# Shaping an antibody interface against CowN

The target is CowN, a protein from Campylobacterales that sustains nitrogen fixation. The site is mostly helical, with aromatic side chains set among acidic residues and lysines, and it takes in the protein's C-terminus.

Target sequence: MSSIFINKGVEMMESEKSGGMDRYVTFERIDCFKNAHEVVSNALRVLEANPEMKNPFWEKFCSKIPDSFYSYTPQEDLLYLVCANVFYLEELFDEAEDEEGQAIMSRCEFECC

Starting antibody Fv: VH: QVQLQQSGAELVRPGTSVKISCKASGYTKPFFLMGWVKQRPGHGLEWIGDISPRFGRTNYNEKFKGKATLTADTSSSTAYMQLSSLTSEDSAVYFCATGRSRNYYWGQGTTLTVSS VL: DIQMTQSSSSFSVSLGDRTTITCKASEDGFGFVAWFQQKPGNAPRLLISGAKKLKTGVPSRFSGSGSGKDYTLSITSLQTEDVATYYCQQLDIFSRTFGGGTKLEIK

Predicted starting complex, target first:
Amino acid sequence: MSSIFINKGVEMMESEKSGGMDRYVTFERIDCFKNAHEVVSNALRVLEANPEMKNPFWEKFCSKIPDSFYSYTPQEDLLYLVCANVFYLEELFDEAEDEEGQAIMSRCEFECC
Amino acid sequence: QVQLQQSGAELVRPGTSVKISCKASGYTKPFFLMGWVKQRPGHGLEWIGDISPRFGRTNYNEKFKGKATLTADTSSSTAYMQLSSLTSEDSAVYFCATGRSRNYYWGQGTTLTVSS
Amino acid sequence: DIQMTQSSSSFSVSLGDRTTITCKASEDGFGFVAWFQQKPGNAPRLLISGAKKLKTGVPSRFSGSGSGKDYTLSITSLQTEDVATYYCQQLDIFSRTFGGGTKLEIK
């Protein structure tokens, strides 16, 4: 979301500085856990659509997906899994020619890793 | 542009410790993960471990647990590796390395010589 | 831990020849093997990732292949600047393992 709330009356002290900003200013303005969740969701979609790309690495990766992914409560453990495997995730999306996955992985790496 | 600059060569005695540094520059943000690699003639490259300061995590090759200790100072973008209880087997060139945005960057290497 | 074995420690080759360097993993199923080139006095340089993906700036005479436990790096039409030691590397979620290296020398 991103709602900034600028509506009348009461201004939030944390103004709406989201969108196009320097991610090193504050992590609270960038939802890195949601970014990590999106990366993993897209990786799973690509693997399901392309069974020939499954291999023991991806089996191990999937076994390490934390419960927070499945309960929709992403947190640091999921982000770490993503950041530690950027090269493999990038290669997965590139091999599948999956533009959405490529974009999400690049955004997550740039903003959050 | 992006550079990893390691501390200089070390000549040390057996039984002592040494701390090698690796400073990252040319980045607009801190490194996510810094890896360390040992290279001896005839033994190739051996992964020692890596550190991710933001996440409070370190990973070690089992062979190097107790030998290597990885730390970092994020304010100076510097990673450190301490090697303890040095023997002649620790004489090697040591590299730091990190990956970012499909690129892979290595330090220039630090030569450690352990000699009596 | 996973072991990566490069069966040949060195080759003497002629300029212009095709050369193939092999790497064998002790465990099956890692299709994501990287190949590095290292010249004397320098740090390694990434040539290939994902067993076959050539990195930007690497000459097209380099290629990689393999799956399962067996991987190869091929150099067609060897040039003088290709004289180096070549390492395969396997990246696992928990560890990174290098092969012992293969040194190419000109006859």

Binder residues are marked VH or VL and numbered sequentially along each chain, not by an antibody scheme. All structures here are modeled, so read every effect on binding as a prediction rather than a measurement. Each design is built from the current lead and compared with it, beginning with the starting Fv.

## Loops around the aromatic surface

What happens when VH N103L in CDR-H3 is paired with VL G29L in CDR-L1? Predicted affinity decreases. VH N103 grazes target F87, and VL G29 grazes target N55, P56 and F57, but neither leucine finds a lasting partner. The antibody repositions, and VH R54 loses its hydrogen bond to the backbone of target C112. Either mutation could be responsible.

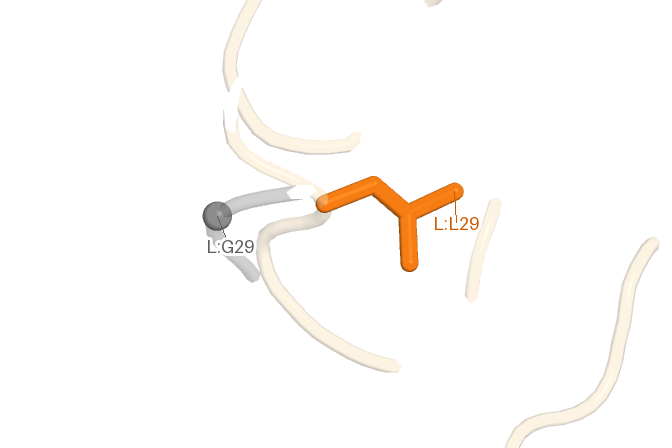
VL G29L, with the old binder overlaid on the new pose, shows old in gray and new in orange, while target residues, blue in the close-ups, are too distant to draw. Dashes in these pictures mark polar contacts in a single prediction; only those that persist from model to model count as bonds in the text.

How about VH F55L in CDR-H2 with VL I93W in CDR-L3? The pair is predicted to be strongly deleterious. The leucine keeps the phenylalanine's contacts with target E76 and Y80 but loses L79. The tryptophan stays against target K60 while trading F57 and F61 for K64, L81 and N85. Both hydrophobic contacts change shape at once, so this design cannot separate their effects.

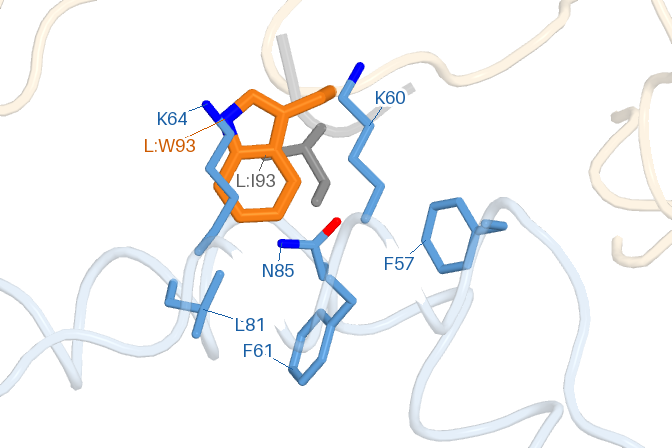
VL I93W beside target F57, K60, F61, K64, L81 and N85.

What does VL K53Y do in CDR-L2? It decreases predicted affinity. The lysine forms a salt bridge with target D94, whereas the tyrosine only brushes E91 and E95. This acidic stretch probably suits a positive charge better than a neutral ring.

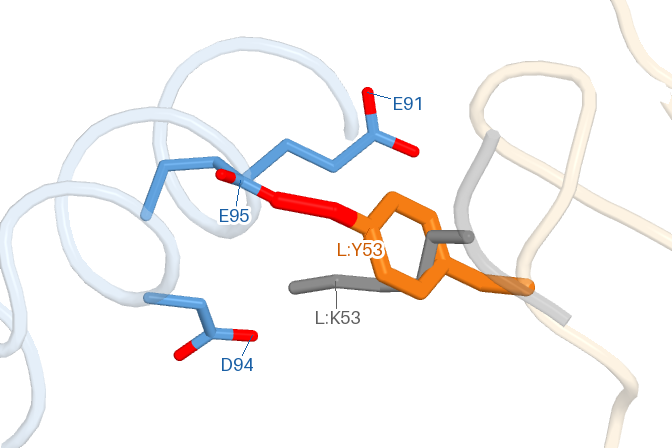
VL K53Y beside target E91, D94 and E95.

How does CDR-L1 take the smaller, polar side chain of VL F32N? Predicted affinity increases sharply, and this design becomes the current lead. The phenylalanine lies against target F57, Y88 and E91, while the asparagine settles against F87 and Y88.

The whole antibody adjusts. VH L33 now meets target Y80, VH D50 hydrogen-bonds to that tyrosine, and VH F55 reaches target F33, although some VH contacts with target L79, A84 and C112 disappear. Removing the bulky ring may let both chains seat more comfortably.

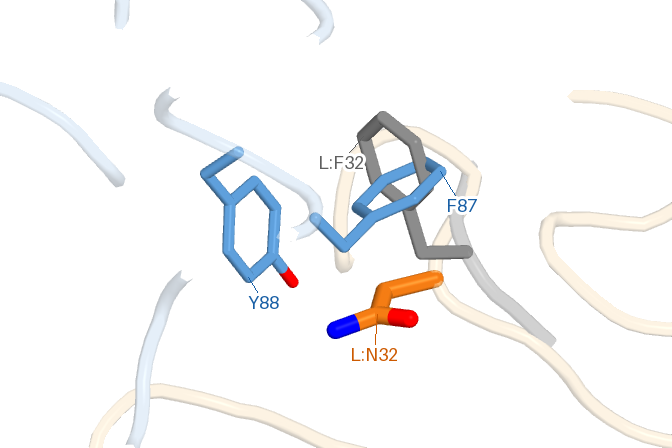
VL F32N beside target F87 and Y88, with the old binder overlaid on the new pose.

## CDR-H2 and the VL loops

With VL N32 in place, what does VH F55L do alone? Predicted affinity decreases steeply. The leucine keeps target E76 but exchanges F33 for Y80. As the antibody moves, VH L33 leaves target Y80, and the backbone of VL I93 loses a hydrogen bond to target N85. Hydrophobicity alone seems insufficient here: the ring's reach and flat face probably matter.

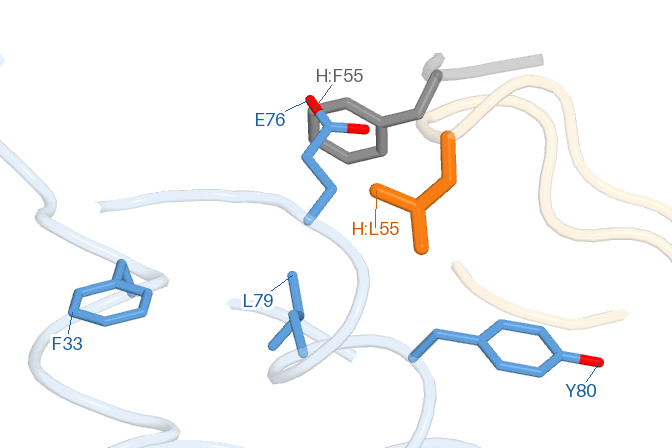
VH F55L beside target F33, E76, L79 and Y80.

What comes of adding a hydroxyl to CDR-L1 through VL F30Y? The mutation is predicted to be neutral, and the current lead stays. Both rings rest on target N55, P56 and F57, suggesting that the aromatic surface they share does the work.

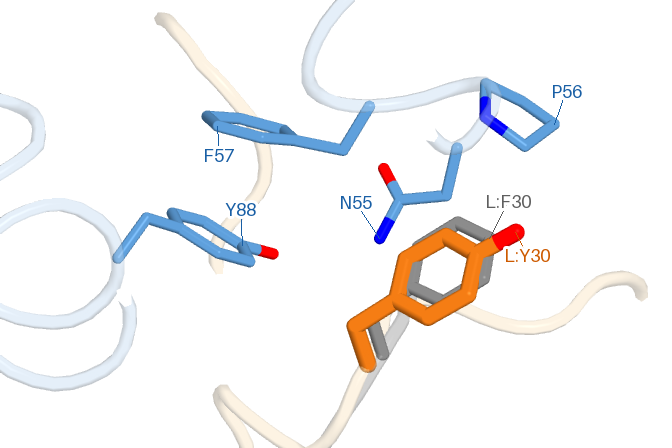
VL F30Y beside target N55, P56, F57 and Y88.

And VL G50N in CDR-L2? This one is predicted to be deleterious. The glycine hardly meets target F87, whereas the asparagine presses against it and hydrogen-bonds to its backbone. However, the antibody shifts and VL N32 loses its own contact with that residue. The new interaction may displace a more useful one.

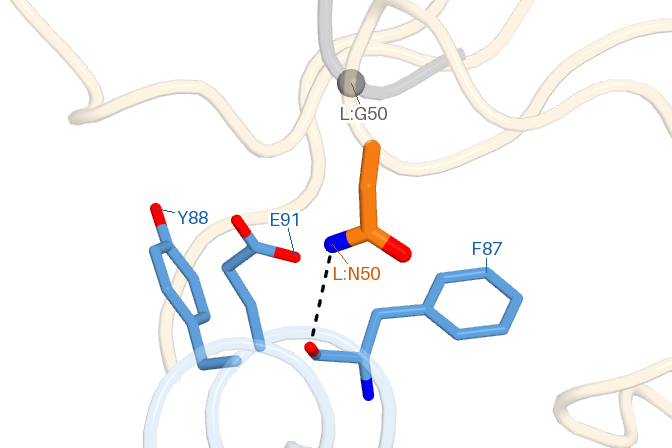
VL G50N beside target F87, Y88 and E91.

How does VH S52I in CDR-H2 fare alongside VL I93M? Predicted affinity decreases. The new isoleucine reaches target Y80, where the serine has no stable partner. The methionine keeps target F57, F61 and K64 and adds L81, but loses K60 and the backbone hydrogen bond to N85. VL R96 also loses its bond to the backbone of target A84. Those losses may outweigh the added packing, though neither mutation is isolated.

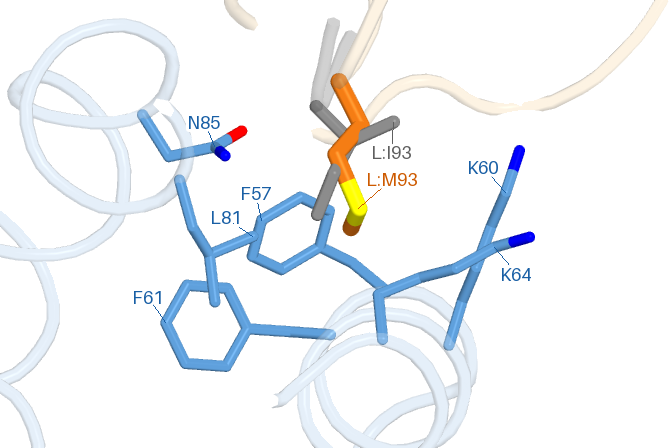
VL I93M beside target F57, K60, F61, K64, L81 and N85, with the old binder overlaid on the new pose.

## CDR-H1 with CDR-L1 and CDR-L3

What if VH F32I in CDR-H1 accompanies VL I93T? The combination is predicted to be strongly deleterious. In the current lead, VH F32 has no consistent contact, while VL I93 nestles among target F57, K60, F61 and K64. Threonine would offer that patch less hydrophobic surface, but the variant cannot be placed reliably, so its contacts cannot explain the result.

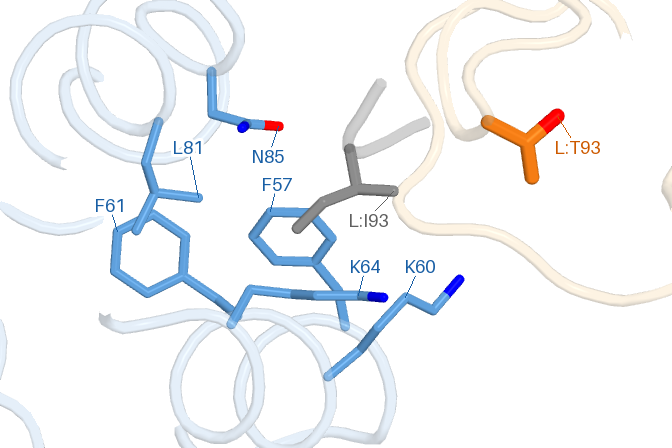
VL I93T beside target F57, K60, F61, K64, L81 and N85, with the variant overlaid on the earlier design's pose.

What is the effect of VL G29S on its own? A large decrease in predicted affinity. Glycine and serine both hydrogen-bond to target Y88 through their backbones, so the local contacts do not explain it. The antibody does move, as it does in the design carrying leucine here. CDR-L1 may depend on glycine's small size or its unusual backbone freedom.

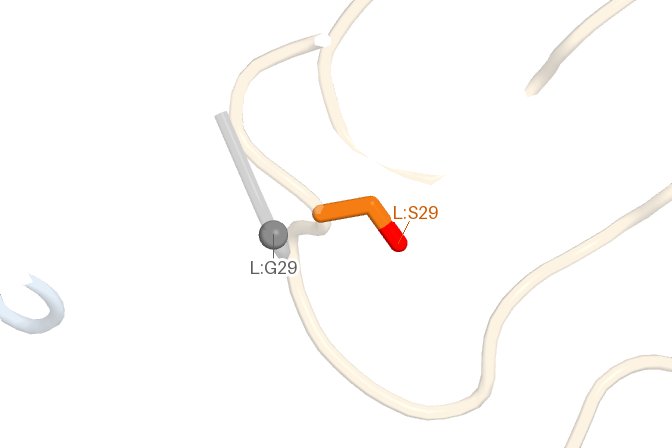
VL G29S, with the old binder overlaid on the new pose and no target residue near enough to draw.

What happens when VH K29N in CDR-H1 is combined with VL F30Y? Predicted affinity increases, and both mutations join VL F32N in the current lead. The asparagine gives up the lysine's hydrogen bond to the backbone of target F110 without finding a stable replacement, while the tyrosine keeps target N55, P56 and F57.

In the adjusted pose, VH F32 forms a backbone-to-backbone hydrogen bond with target C113, VH D50 rests against target Y80, and VH R54 meets target Y24. Because VL F30Y alone is neutral, the gain probably involves VH K29N, acting indirectly either by itself or with the tyrosine.

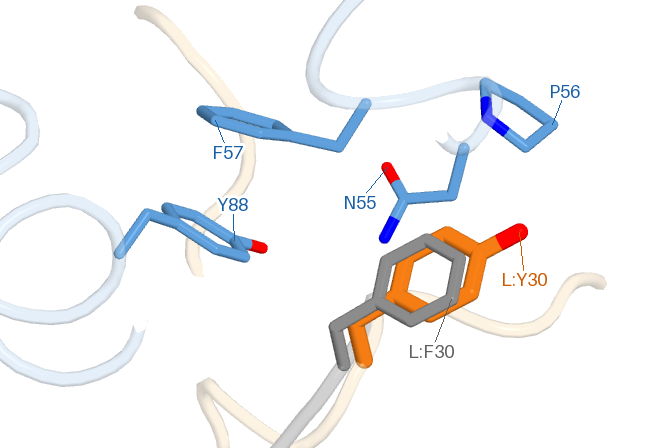
VL F30Y beside target N55, P56, F57 and Y88, with the old binder overlaid on the new pose.

## Charged residues in CDR-L3 and CDR-H2

How does CDR-L3 respond to VL D92M? Predicted affinity decreases sharply. The aspartate's salt bridge with target K60 gives way to a methionine contact with F57. The antibody also moves, separating VL K53 from its salt-bridge partner, target E90. Hydrophobic contact appears to be a poor substitute for charge pairing here.

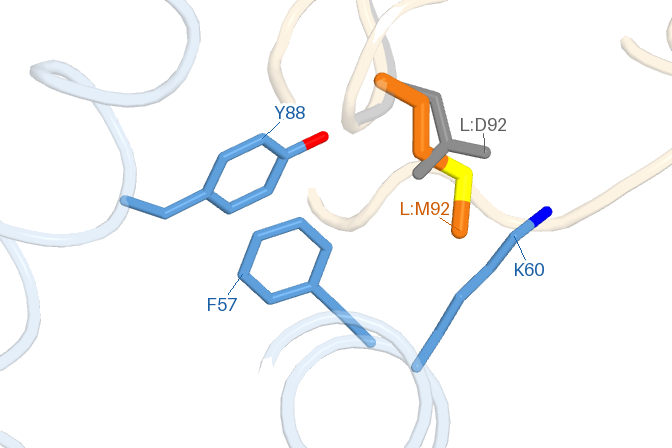
VL D92M beside target F57, K60 and Y88.

What about shortening a CDR-H2 side chain with VH R54A? That is predicted to be deleterious. The arginine lies along target Y24 and hydrogen-bonds to its backbone, and alanine does neither. The bond from VH F32 to target C113 also goes, along with some packing around target Y80. The long arginine may steady this side of the interface.

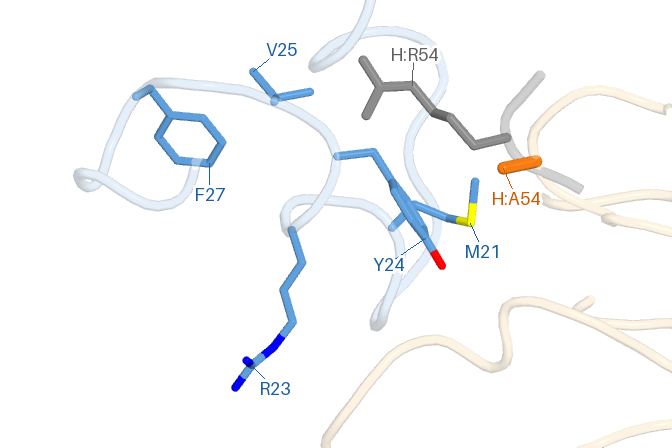
VH R54A beside target M21, R23, Y24, V25 and F27.

## The target's C-terminus and tyrosines

What follows from removing a CDR-H1 ring with VH F31G? Predicted affinity is essentially unchanged, and the mutation is not carried forward. Either residue only skims target C113, so the ring probably contributes little. Elsewhere, new salt bridges from VH R102 to target E90 and E109 may offset contacts lost by other VH residues.

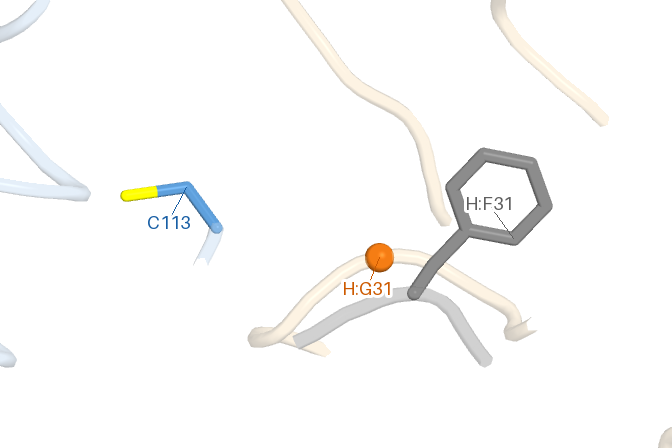
VH F31G beside target C113.

How do VH L33I in CDR-H1 and VL L91H in CDR-L3 fare together? They are predicted to be strongly deleterious. The histidine preserves the backbone hydrogen bond to target Y88 and adds packing against it. The isoleucine, however, meets target A84 instead of Y80. In the altered pose, VH D50 stops packing against target Y80, and VH F32 loses its bond to target C113. Disruption around target Y80 is a plausible cause, but neither mutation is tested alone.

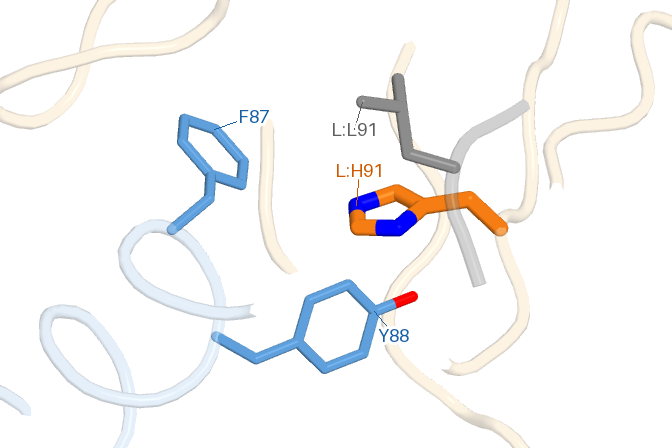
VL L91H beside target F87 and Y88.

## The whole interface

The best design overall carries VH K29N, VL F30Y and VL F32N, and its predicted affinity is far higher than that of the starting Fv.

Final sequence: VH: QVQLQQSGAELVRPGTSVKISCKASGYTNPFFLMGWVKQRPGHGLEWIGDISPRFGRTNYNEKFKGKATLTADTSSSTAYMQLSSLTSEDSAVYFCATGRSRNYYWGQGTTLTVSS VL: DIQMTQSSSSFSVSLGDRTTITCKASEDGYGNVAWFQQKPGNAPRLLISGAKKLKTGVPSRFSGSGSGKDYTLSITSLQTEDVATYYCQQLDIFSRTFGGGTKLEIK

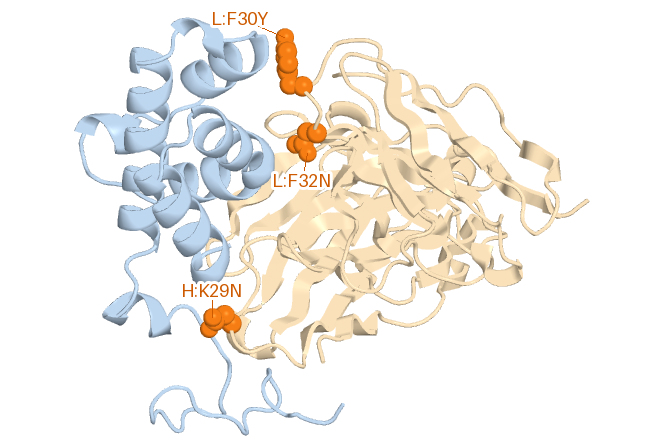
The final complex, with CowN pale blue, the antibody pale orange, and the side chains from VH K29N, VL F30Y and VL F32N as orange spheres.

What does CowN want from a binder? On VL, the predictions favor a compact asparagine over phenylalanine at position 32, against target F87 and Y88. They also favor glycine at VL 29 and 50, and either phenylalanine or tyrosine at VL 30. VL I93 fills the patch around target F57 and F61, though its replacements are tested only in pairs. Complementary charges are preferred at VL D92, facing target K60, and VL K53, facing target E90 and E91.

On VH, the predictions favor an aromatic F55 near target Y24, F33 and E76, and a long, hydrogen-bonding R54 beside target Y24. In the best model, VH F32, L33, D50, R57 and N59 surround target Y80. Asparagine is favored at VH 29 when paired with VL Y30, while the ring at VH 31 appears dispensable.

The predictions argue against enlarging those VL glycines, replacing the VH F55 ring with leucine, or trading salt bridges for uncharged bulk. A new local contact can come at the cost of how the rest of the antibody sits.